# Substitutions in an antibody Fv directed at a CHC2-type zinc finger protein

The target was a bacterial zinc finger CHC2-type domain-containing protein.

Target sequence: MARIPDDELTRLKTDISLVRLVEGSGVVLNKHAKDYLGRCPFHDDRTPSLVISPESNLWHCLGACGTGGSVIDWVMKIQGG

Starting Fv, with heavy (HC) and light (LC) chains each numbered sequentially: VH: QVQLVQSGAEVKKPGSSVKVSCKASGGSLSHLIISWVRQAPGQGLEWMGGIHVRYDIKNYAQKFQGRVTITADESTSTAYMELSSLRSEDTAVYYCARLNMRHNAFAFWGQGTLVTVSS VL: DIQMTQSPSSLSASVGDRVTITCRASQSIIYQLNWYQQKPGKAPKLLIYAASSLQSGVPSRFSGSGSGTDFTLTISSLQPEDFATYYCQQNYDAPYTFGQGTKVEIK

Here is the predicted structure of the unmutated complex.
């Protein structure tokens, strides 16, 4: 795994909008109050189980994959983590 | 202070149901994700399911599908777990735990609710 | 479901000993592995998240390592308050499964 310096890792977590990244991954998001909901791309999700919080810049899937985290966690999971 | 306070111990007959409550307080409650984990006497921990309180998004472990119902009331920040068709092997301490979304880990746990199922 | 297997199931150790507990996942979970400590009559307490990150308030004698399928919890110098049961738990895919536990007892 390529090493990312600690200061660049912190910058990625705070500077990159998770909503934009998730939409760029092909996920359709719909706004609900302060958050966005969509179908999780990591399992066959027939109903929205993915919640994205712009306020905290965090995501979580309550569906079959049951995981979440920051921008880094999203990238790792998309790339076949 | 983040706190999870559960309802008290219960003694139940086989075939009946139990409903345990878990009230959350303190800290930010904007993303309240509550899971239920049980532990039979002398045994390990077993995840039963979870709920996003605001959006009512639920996930149940397949082992409990059909017997467990997890619900929540956002206005009181309270989650509930109901387990039906109780058997003696359902005797356990039932914990609620709050997911820390940043760490993806259960950093906050209720005190546990002992449910005893006996004839 | 992802099976989590801990080793050993129990161990006896003295204060000051270095203790190592292993956890093996039945498939890769990358780094999505947590460690909990549980004392009798108490709820589990989070020690380590994301395989190696120390939870706030946890003493630095606790450390975690590993990725993929093989993970280790290390207590560098065992203290009297560390006699407890330890559980690993994967958060890669639901259901969140726990290892069977490792009981650390006083020798």
């Amino acid at each position: 795994m390529a090493r990312i310096p600690d200061d660049e890792l912190t910058r990625l977590k705070t500077d990159i909008s998770l909503v934009r990244l998730v939409e760029g991954s092909g996920v359709v998001l719909n706004k609900h109050a302060k958050d966005y909901l969509g179908r999780c791309p990591f399992h066959d999700d027939r109903t929205p189980s993915l919640v994205i919080s712009p306020e905290s810049n965090l995501w979580h899937c309550l569906g079959a994959c049951g995981t979440g985290g920051s921008v880094i966690d999203w990238v790792m999971k998309i790339q076949g983590g | 202070q983040v706190q999870l306070v559960q309802s008290g111990a219960e003694v139940k007959k086989p075939g009946s149901s139990v409903k345990v409550s878990c009230k959350a307080s303190g800290g930010s409650l904007s993303h309240l994700i509550i899971s239920w984990v049980r532990q039979a006497p002398g045994q390990g921990l077993e995840w039963m399911g979870g709920i996003h309180v605001r959006y009512d998004i639920k996930n149940y472990a397949q082992k409990f599908q059909g017997r467990v119902t997890i619900t929540a009331d956002e206005s009181t920040s309270t989650a509930y777990m109901e387990l039906s068709s109780l058997r003696s092997e359902d005797t356990a301490v039932y914990y609620c735990a709050r997911l820390n979304m940043r760490h993806n880990a259960f950093a906050f746990w209720g005190q546990g609710t002992l449910v005893t199922v006996s004839s | 479901d992802i099976q989590m297997t801990q080793s050993p199931s129990s161990l006896s150790a003295s204060v000051g000993d270095r203790v190592t507990i292993t956890c093996r996942a039945s498939q890769s979970i990358i780094y999505q592995l947590n460690w909990y400590q549980q004392k009798p009559g108490k709820a589990p307490k989070l020690l380590i998240y994301a395989a190696s990150s120390l939870q706030s308030g946890v003493p630095s004698r606790f450390s975690g390592s590993g990725s993929g399928t093989d993970f280790t919890l290390t207590i560098s110098s065992l203290q009297p308050e560390d006699f407890a049961t330890y559980y690993c738990q994967q958060n890669y895919d639901a259901p969140y499964t726990f290892g069977q536990g490792t009981k650390v007892e006083i020798k």

All structures and effects on affinity were inferred from computational predictions, and none was measured.

## Heavy-chain loops and the target strands

The first mutant combined HC K58T and R102E. HC Lys58 had grazed target Leu62, and HC Arg102 had packed on target Leu58. Affinity was expected to remain about the same, and the starting design stayed the current lead. Both contacts persisted despite the charge reversal, suggesting that target Leu58 needed a side chain to rest against more than a particular charge.

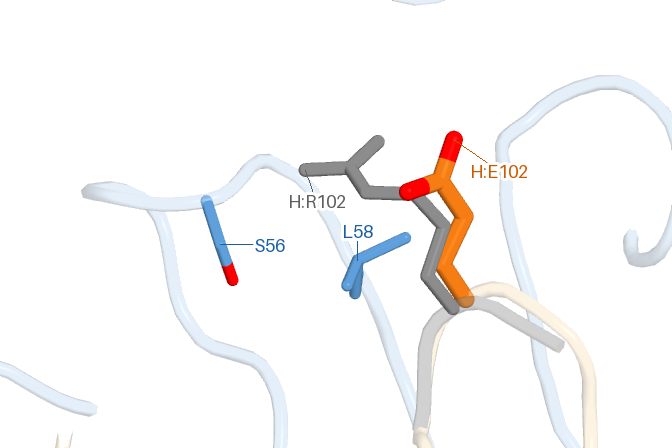
HC R102E near target Ser56 and Leu58, with the old side chain in gray, the new one in orange and target residues in blue. Each close-up shows one of several predicted models, with close polar atoms joined by dashes; the discussion ignores those that don't recur across predictions.

HC I33V, G50R and I57D came next. HC Ile33 had packed on target His60 and HC Ile57 on target Ser49 and Leu62, while HC Gly50 had no steady contact. The set was expected to reduce affinity greatly and was dropped. No reliable pose emerged, so crowding by the arginine and a charge beside target Leu62 were only possible explanations.

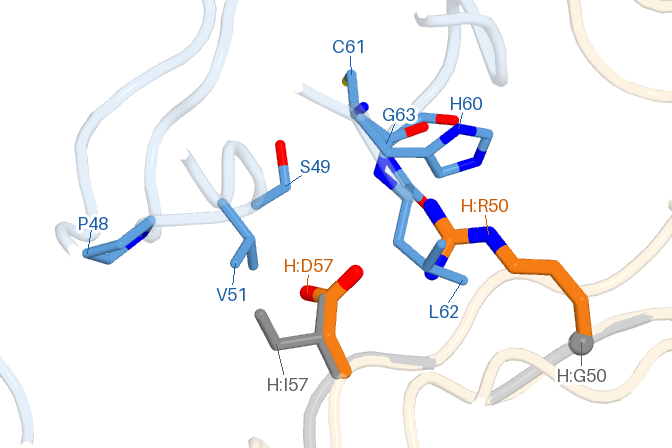
HC I57D and G50R, laid onto the earlier design's pose, near target Ser49, Val51, His60 and Leu62.

HC H52M and I57V altered the histidine resting on target Val51 and the isoleucine beside target Ser49 and Leu62. A large reduction in affinity was expected, and the current lead was retained. The pose was again uncertain, leaving no contacts to explain the result.

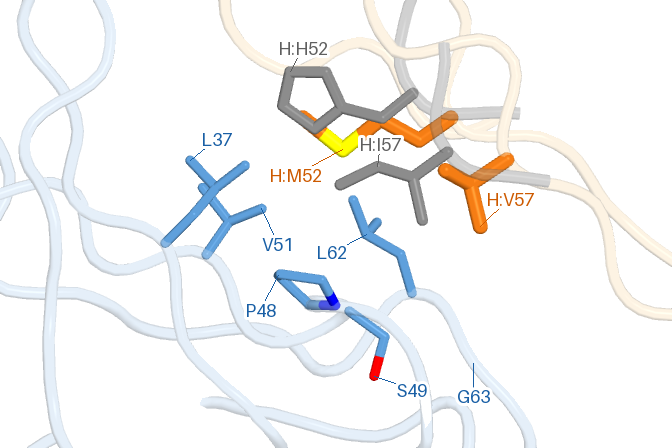
HC I57V and H52M near target Leu37, Ser49, Val51 and Leu62.

## The edges of the interface

HC S30D was paired with LC Y92D. The serine had no steady partner, whereas the tyrosine had packed on target Gly81 and hydrogen-bonded to its backbone. This mutant was expected to enhance affinity and became the current lead. HC Asp30 formed a salt bridge with target Lys34, despite nearby target Asp35 and Glu55. LC Asp92 formed a salt bridge and a backbone hydrogen bond with target Lys77, and LC Tyr96 gained a hydrogen bond to target His60. Charge pairing at opposite edges probably helped, although the contributions could not be separated.

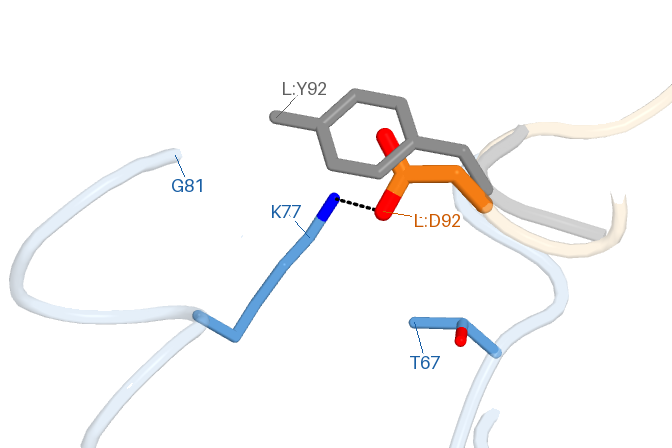
LC Y92D near target Thr67, Lys77 and Gly81.

In the current lead, HC Ile57 packed on target Leu37, Ser49 and Leu62, while LC Gln32 only brushed target Thr67, Gly68 and Asp73. Introducing HC I57L and LC Q32F was expected to enhance affinity, and both were carried forward. HC Leu57 kept target Ser49 and Leu62 but not Leu37, and LC Phe32 packed on target Asp73. The ring plausibly covered the target helix better than glutamine had, though the leucine may also have contributed.

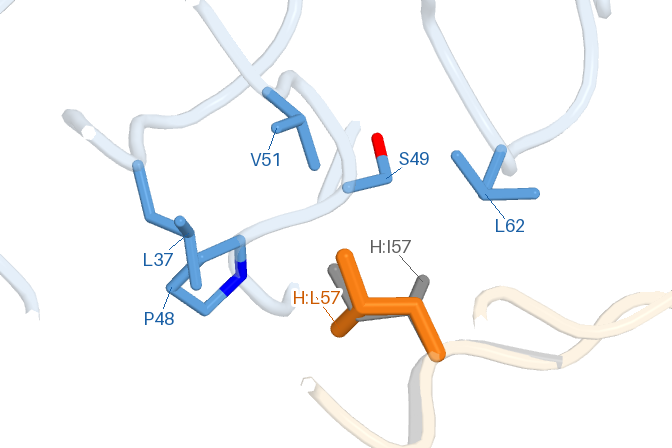
HC I57L near target Leu37, Ser49, Val51 and Leu62.

The next mutant carried HC D30E, HC H31V and LC F32V. The old residues had supplied, respectively, the salt bridge to target Lys34, a hydrogen bond to target Asp35 with packing there and on Ser53, and packing on target Asp73. Affinity was expected to fall sharply, so none was kept. HC Glu30 lost the bridge yet remained near the like-charged target Glu55, HC Val31 merely grazed target Ser53, and LC Val32 lost steady contact. Weakening both edges together was the likely cause.

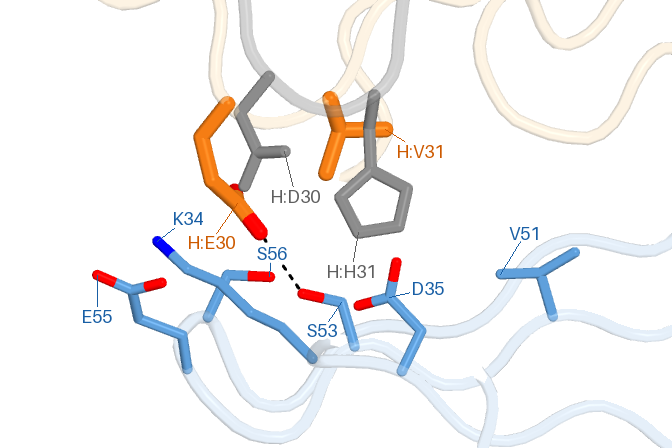
HC D30E and H31V near target Lys34, Asp35, Ser53 and Glu55.

## CDR-H3, CDR-L3 and the target's glycine-rich loop

HC H103E replaced a residue without steady contact, and LC N91Q one whose backbone hydrogen-bonded to target Thr67. No appreciable change in affinity was expected, and the current lead stood. HC Glu103 also lacked a partner, while LC Gln91 kept the bond, as suited a main-chain interaction.

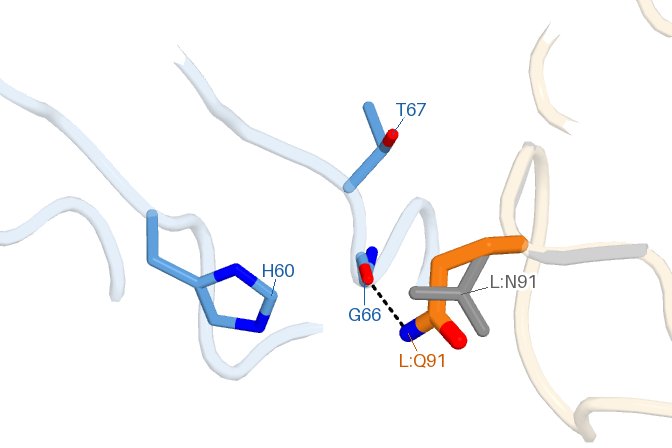
LC N91Q near target His60, Gly66 and Thr67.

HC H31N and L99V changed the histidine lying against target Asp35 and Ser53 and the leucine packed on target His60. Together they were expected to reduce affinity and were set aside. HC Asn31 kept the hydrogen bond to target Asp35 without the packing, and the shorter HC Val99 scarcely reached target His60. Lost packing apparently outweighed new CDR-H3 hydrogen bonds to target His60, Gly68 and Gly69.

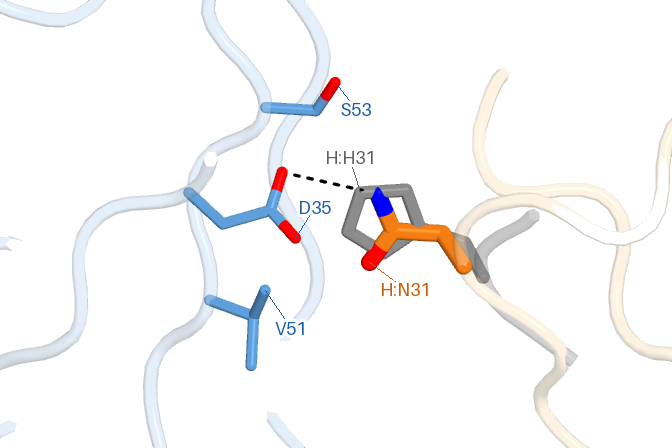
HC H31N near target Asp35, Val51 and Ser53.

LC N91W and D92S involved the backbone bond to target Thr67 and the salt bridge to target Lys77. Reduced affinity was expected, leaving the current lead in place. Both positions kept their backbone bonds, but serine could not form the salt bridge, and the distant HC Asp30 also lost target Lys34. These lost charge pairs offered a likely reason, though the tryptophan's bulk could not be excluded.

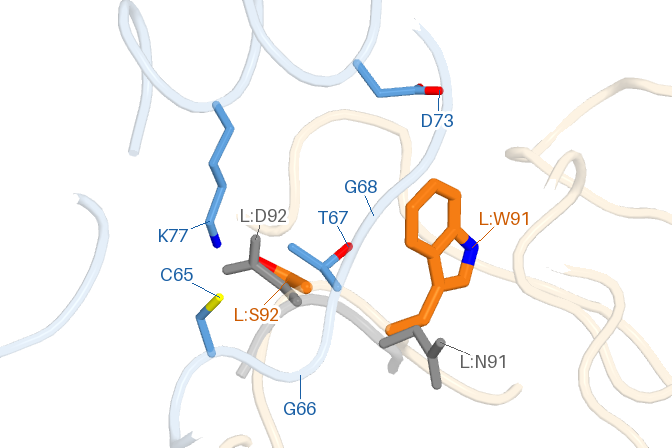
LC D92S and N91W near target Gly66, Thr67, Asp73 and Lys77.

HC Asn104 had hydrogen-bonded to target Thr67 and packed on it and Gly68, while LC Ile30 had packed on target Met76 and Gly81. The HC N104F and LC I30L mutant was expected to reduce affinity substantially and was discarded. HC Phe104 packed on target His60 and Gly66 through Gly68 but lost the hydrogen bond, and LC Leu30 made only glancing contact. Packing by HC His52, HC Leu99 and LC Phe32 also disappeared, suggesting that the ring might have wedged the surfaces apart.

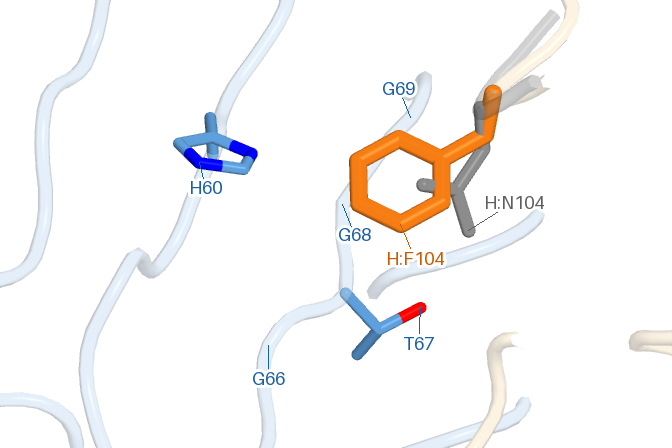
HC N104F near target His60, Gly66, Thr67 and Gly68.

## Aromatic contacts and their neighbors

HC Y55D was combined with LC D92E. HC Tyr55 had packed on target His32, Asp35, Leu37 and Val51 and hydrogen-bonded to Asp35 and the His32 backbone; LC Asp92 had paired with target Lys77. The pair was expected to reduce affinity greatly and was not retained. LC Glu92 preserved its interactions. HC Asp55 still bonded to target His32, but lost Val51 and placed a negative charge beside Asp35, making it the likelier cause. The salt bridge to target Lys34 also vanished.

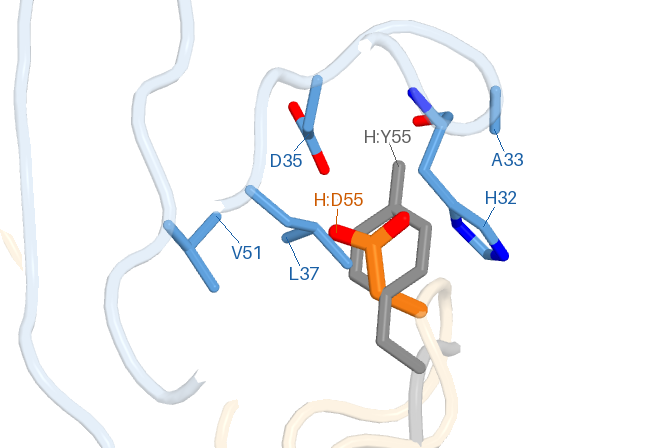
HC Y55D near target His32, Asp35, Leu37 and Val51.

Another mutant contained HC R54N, LC Y31I and LC N91S. HC Arg54 had skimmed target Lys34 and Asp35, LC Tyr31 had hydrogen-bonded to target Asp73 and packed on Met76, and LC Asn91 had bonded to target Thr67. A steep drop in affinity was expected, and the current lead was kept. HC Asn54 had no steady contact, and LC Ser91 retained the backbone bond. LC Ile31 still packed on target Met76 but had no hydroxyl for Asp73. That loss may have mattered, alongside diminished packing by HC His52 and Tyr55.

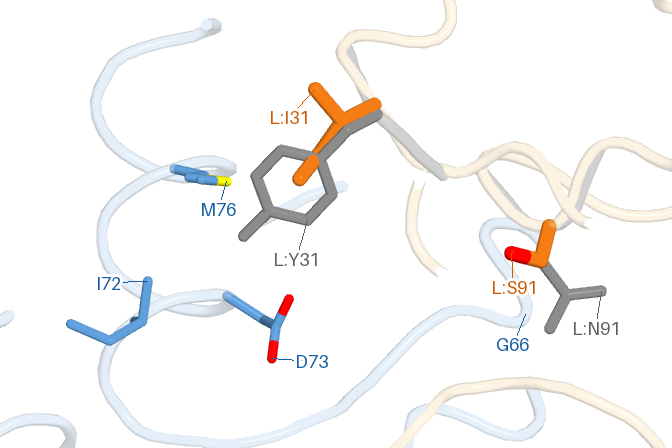
LC Y31I and N91S near target Gly66, Ile72, Asp73 and Met76.

HC L99Y and LC Y96W enlarged neighbors of target His60. The leucine had packed on it, and the tyrosine had hydrogen-bonded to it and to the backbone of target Gly66. The substitutions were expected to reduce affinity and were not adopted. HC Tyr99 added bonds to target His60 and the Gly68 backbone, while LC Trp96 packed on target His60 and Gly66 but exchanged its original bonds for one to the Cys65 backbone. The contacts did not clearly explain the result, although the site may have been too tight for larger rings.

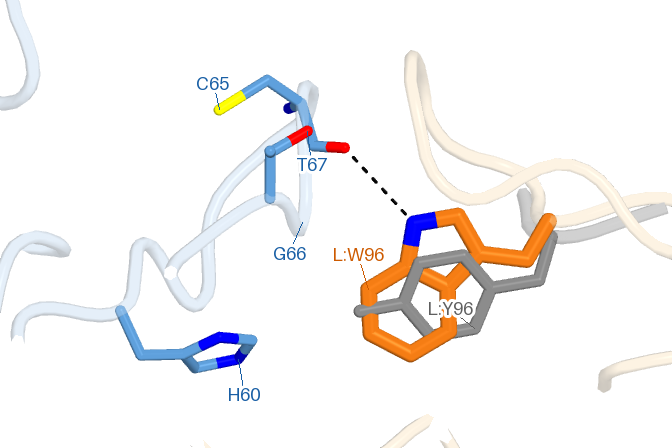
LC Y96W near target His60, Cys65, Gly66 and Thr67.

HC H103M, LC I30L and LC A94I followed. HC His103 had no steady partner, LC Ile30 had packed on target Met76 and Gly81, and LC Ala94 had packed on target Ala64 and made main-chain bonds with it and Cys65. Affinity was expected to be essentially unchanged, so the current lead remained. Neither HC Met103 nor LC Leu30 made steady contact, while LC Ile94 kept only the interactions with target Ala64. The apparent tolerance of LC I30L pointed to HC N104F as the main liability in their earlier pairing.

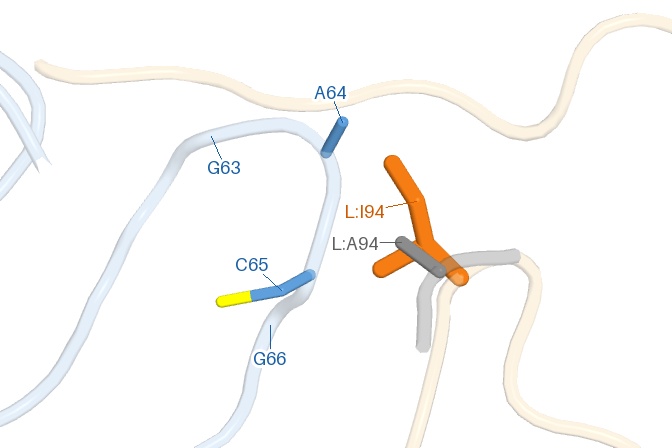
LC A94I near target Gly63, Ala64, Cys65 and Gly66.

HC R54Y, HC Y55L and LC Y96M replaced the arginine skimming target Lys34 and Asp35, the tyrosine spanning target His32, Asp35, Leu37 and Val51, and the tyrosine bonded to target His60 and Gly66. This combination was expected to reduce affinity and went no further. HC Tyr54 found no steady partner, HC Leu55 packed only on target Val51, and LC Met96 only on target Gly66. Hydrophobic packing seemed insufficient to replace the tyrosines' hydrogen bonds.

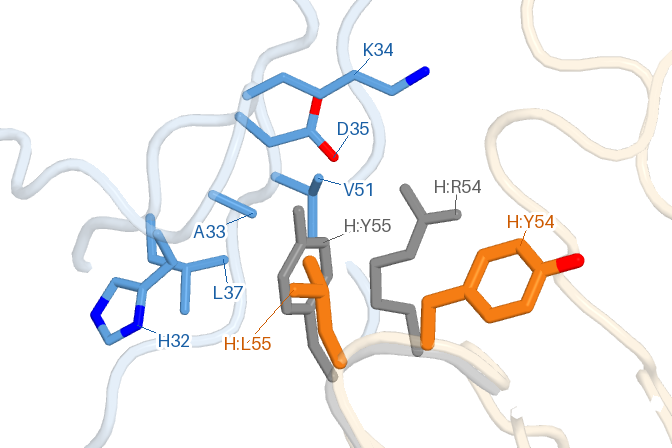
HC Y55L and R54Y near target His32, Lys34, Asp35, Leu37 and Val51.

HC L99N and LC F32V changed the residues packed on target His60 and Asp73, respectively. Affinity was expected to decline severely, and the current lead held. HC Asn99 hardly reached target His60, and LC Val32 only brushed target Thr67. As with the earlier valines at these positions, the new side chains were probably too short to maintain packing.

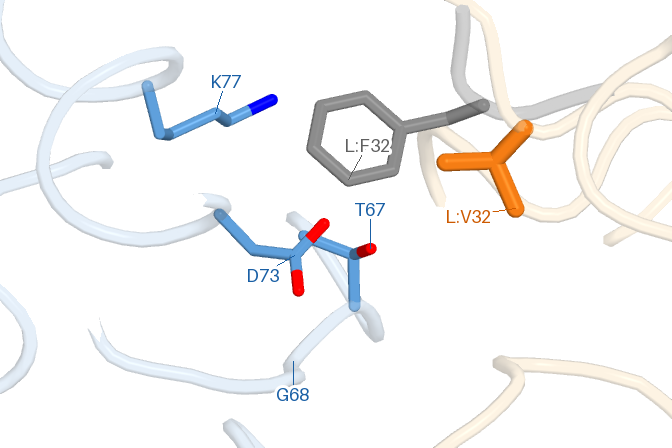
LC F32V near target Thr67, Gly68, Asp73 and Lys77.

## CDR-H1 and the third loops

HC H31N was tested again, now with LC N91A and D93G. HC His31 had engaged target Asp35 and Ser53, while LC Asn91 and Asp93 had bonded through their backbones to target Thr67 and Cys65. The mutant was expected to enhance affinity and became the current lead. HC Asn31 touched the target only lightly, LC Ala91 and Gly93 kept their backbone bonds, and new packing joined HC Leu57 to target Leu37 and LC Phe32 to target Lys77. Smaller side chains may have let CDR-L3 settle more favorably, but no substitution was isolated. The result also cast suspicion on HC L99V in its earlier pairing with H31N.

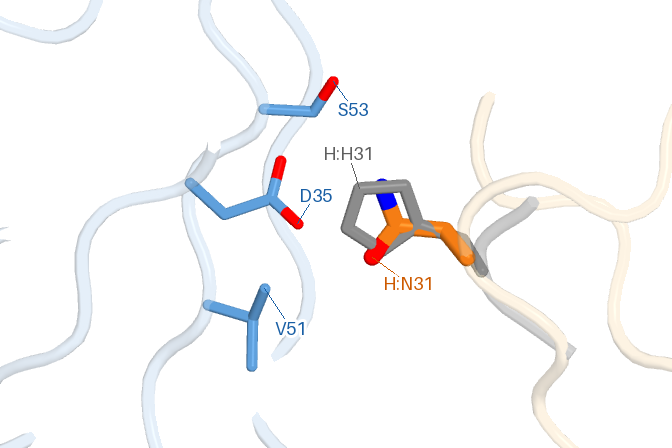
HC H31N near target Asp35, Val51 and Ser53.

HC N31Y, HC R102G and LC Y96Q replaced a light contact with target Asp35, Val51 and Ser53, packing on target Leu58, and hydrogen bonds to target His60 and Gly66, respectively. They were expected to reduce affinity and were not carried forward. HC Tyr31 only grazed target Ser53 and Ser56, and HC Gly102 gave up the packing that glutamate had preserved. LC Gln96 kept the bond to target Gly66 but, like tryptophan and methionine, lacked the one to His60. These losses probably contributed together.

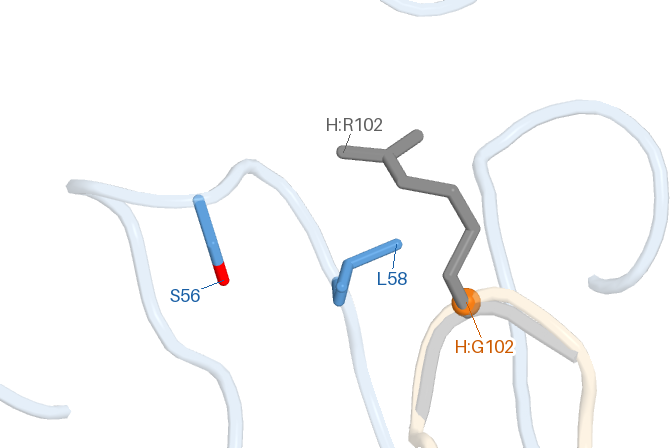
HC R102G near target Ser56 and Leu58.

## The complete interface

The best design carried HC S30D, H31N and I57L with LC Q32F, N91A, Y92D and D93G. It had a confidently modelled interface and was expected to enhance affinity greatly over the starting Fv.

Final sequence: VH: QVQLVQSGAEVKKPGSSVKVSCKASGGSLDNLIISWVRQAPGQGLEWMGGIHVRYDLKNYAQKFQGRVTITADESTSTAYMELSSLRSEDTAVYYCARLNMRHNAFAFWGQGTLVTVSS VL: DIQMTQSPSSLSASVGDRVTITCRASQSIIYFLNWYQQKPGKAPKLLIYAASSLQSGVPSRFSGSGSGTDFTLTISSLQPEDFATYYCQQADGAPYTFGQGTKVEIK

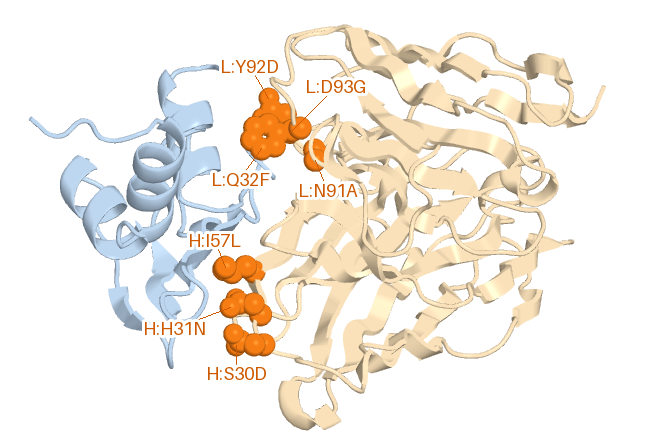
The final complex, with the target in pale blue, the Fv in pale orange and side chains differing from the start as orange spheres.

The predictions favored tyrosines that both packed and hydrogen-bonded: HC Tyr55 at target His32 and Asp35, LC Tyr31 at target Asp73 and Met76, and LC Tyr96 at target His60 and Gly66. They also favored HC Leu99 against target His60, HC Leu57 against target Leu37 and Leu62, and LC Phe32 over target Asp73 and Lys77. HC Ile33, His52 and Met101 supplied further packing on the target strands.

At the edges, the preferred designs paired HC Asp30 with target Lys34 and LC Asp92 with target Lys77. Along the target loop from Ala64 to Thr67, they used the small, polar HC Asn104 and the CDR-L3 backbone, with small residues at LC 91 and 93.

Although most substitutions were judged only in combination, the predictions argued against replacing those tyrosines, placing aspartate at HC 55 or 57, shortening or enlarging HC Leu99, shrinking LC Phe32, or putting a bulky ring at HC 104.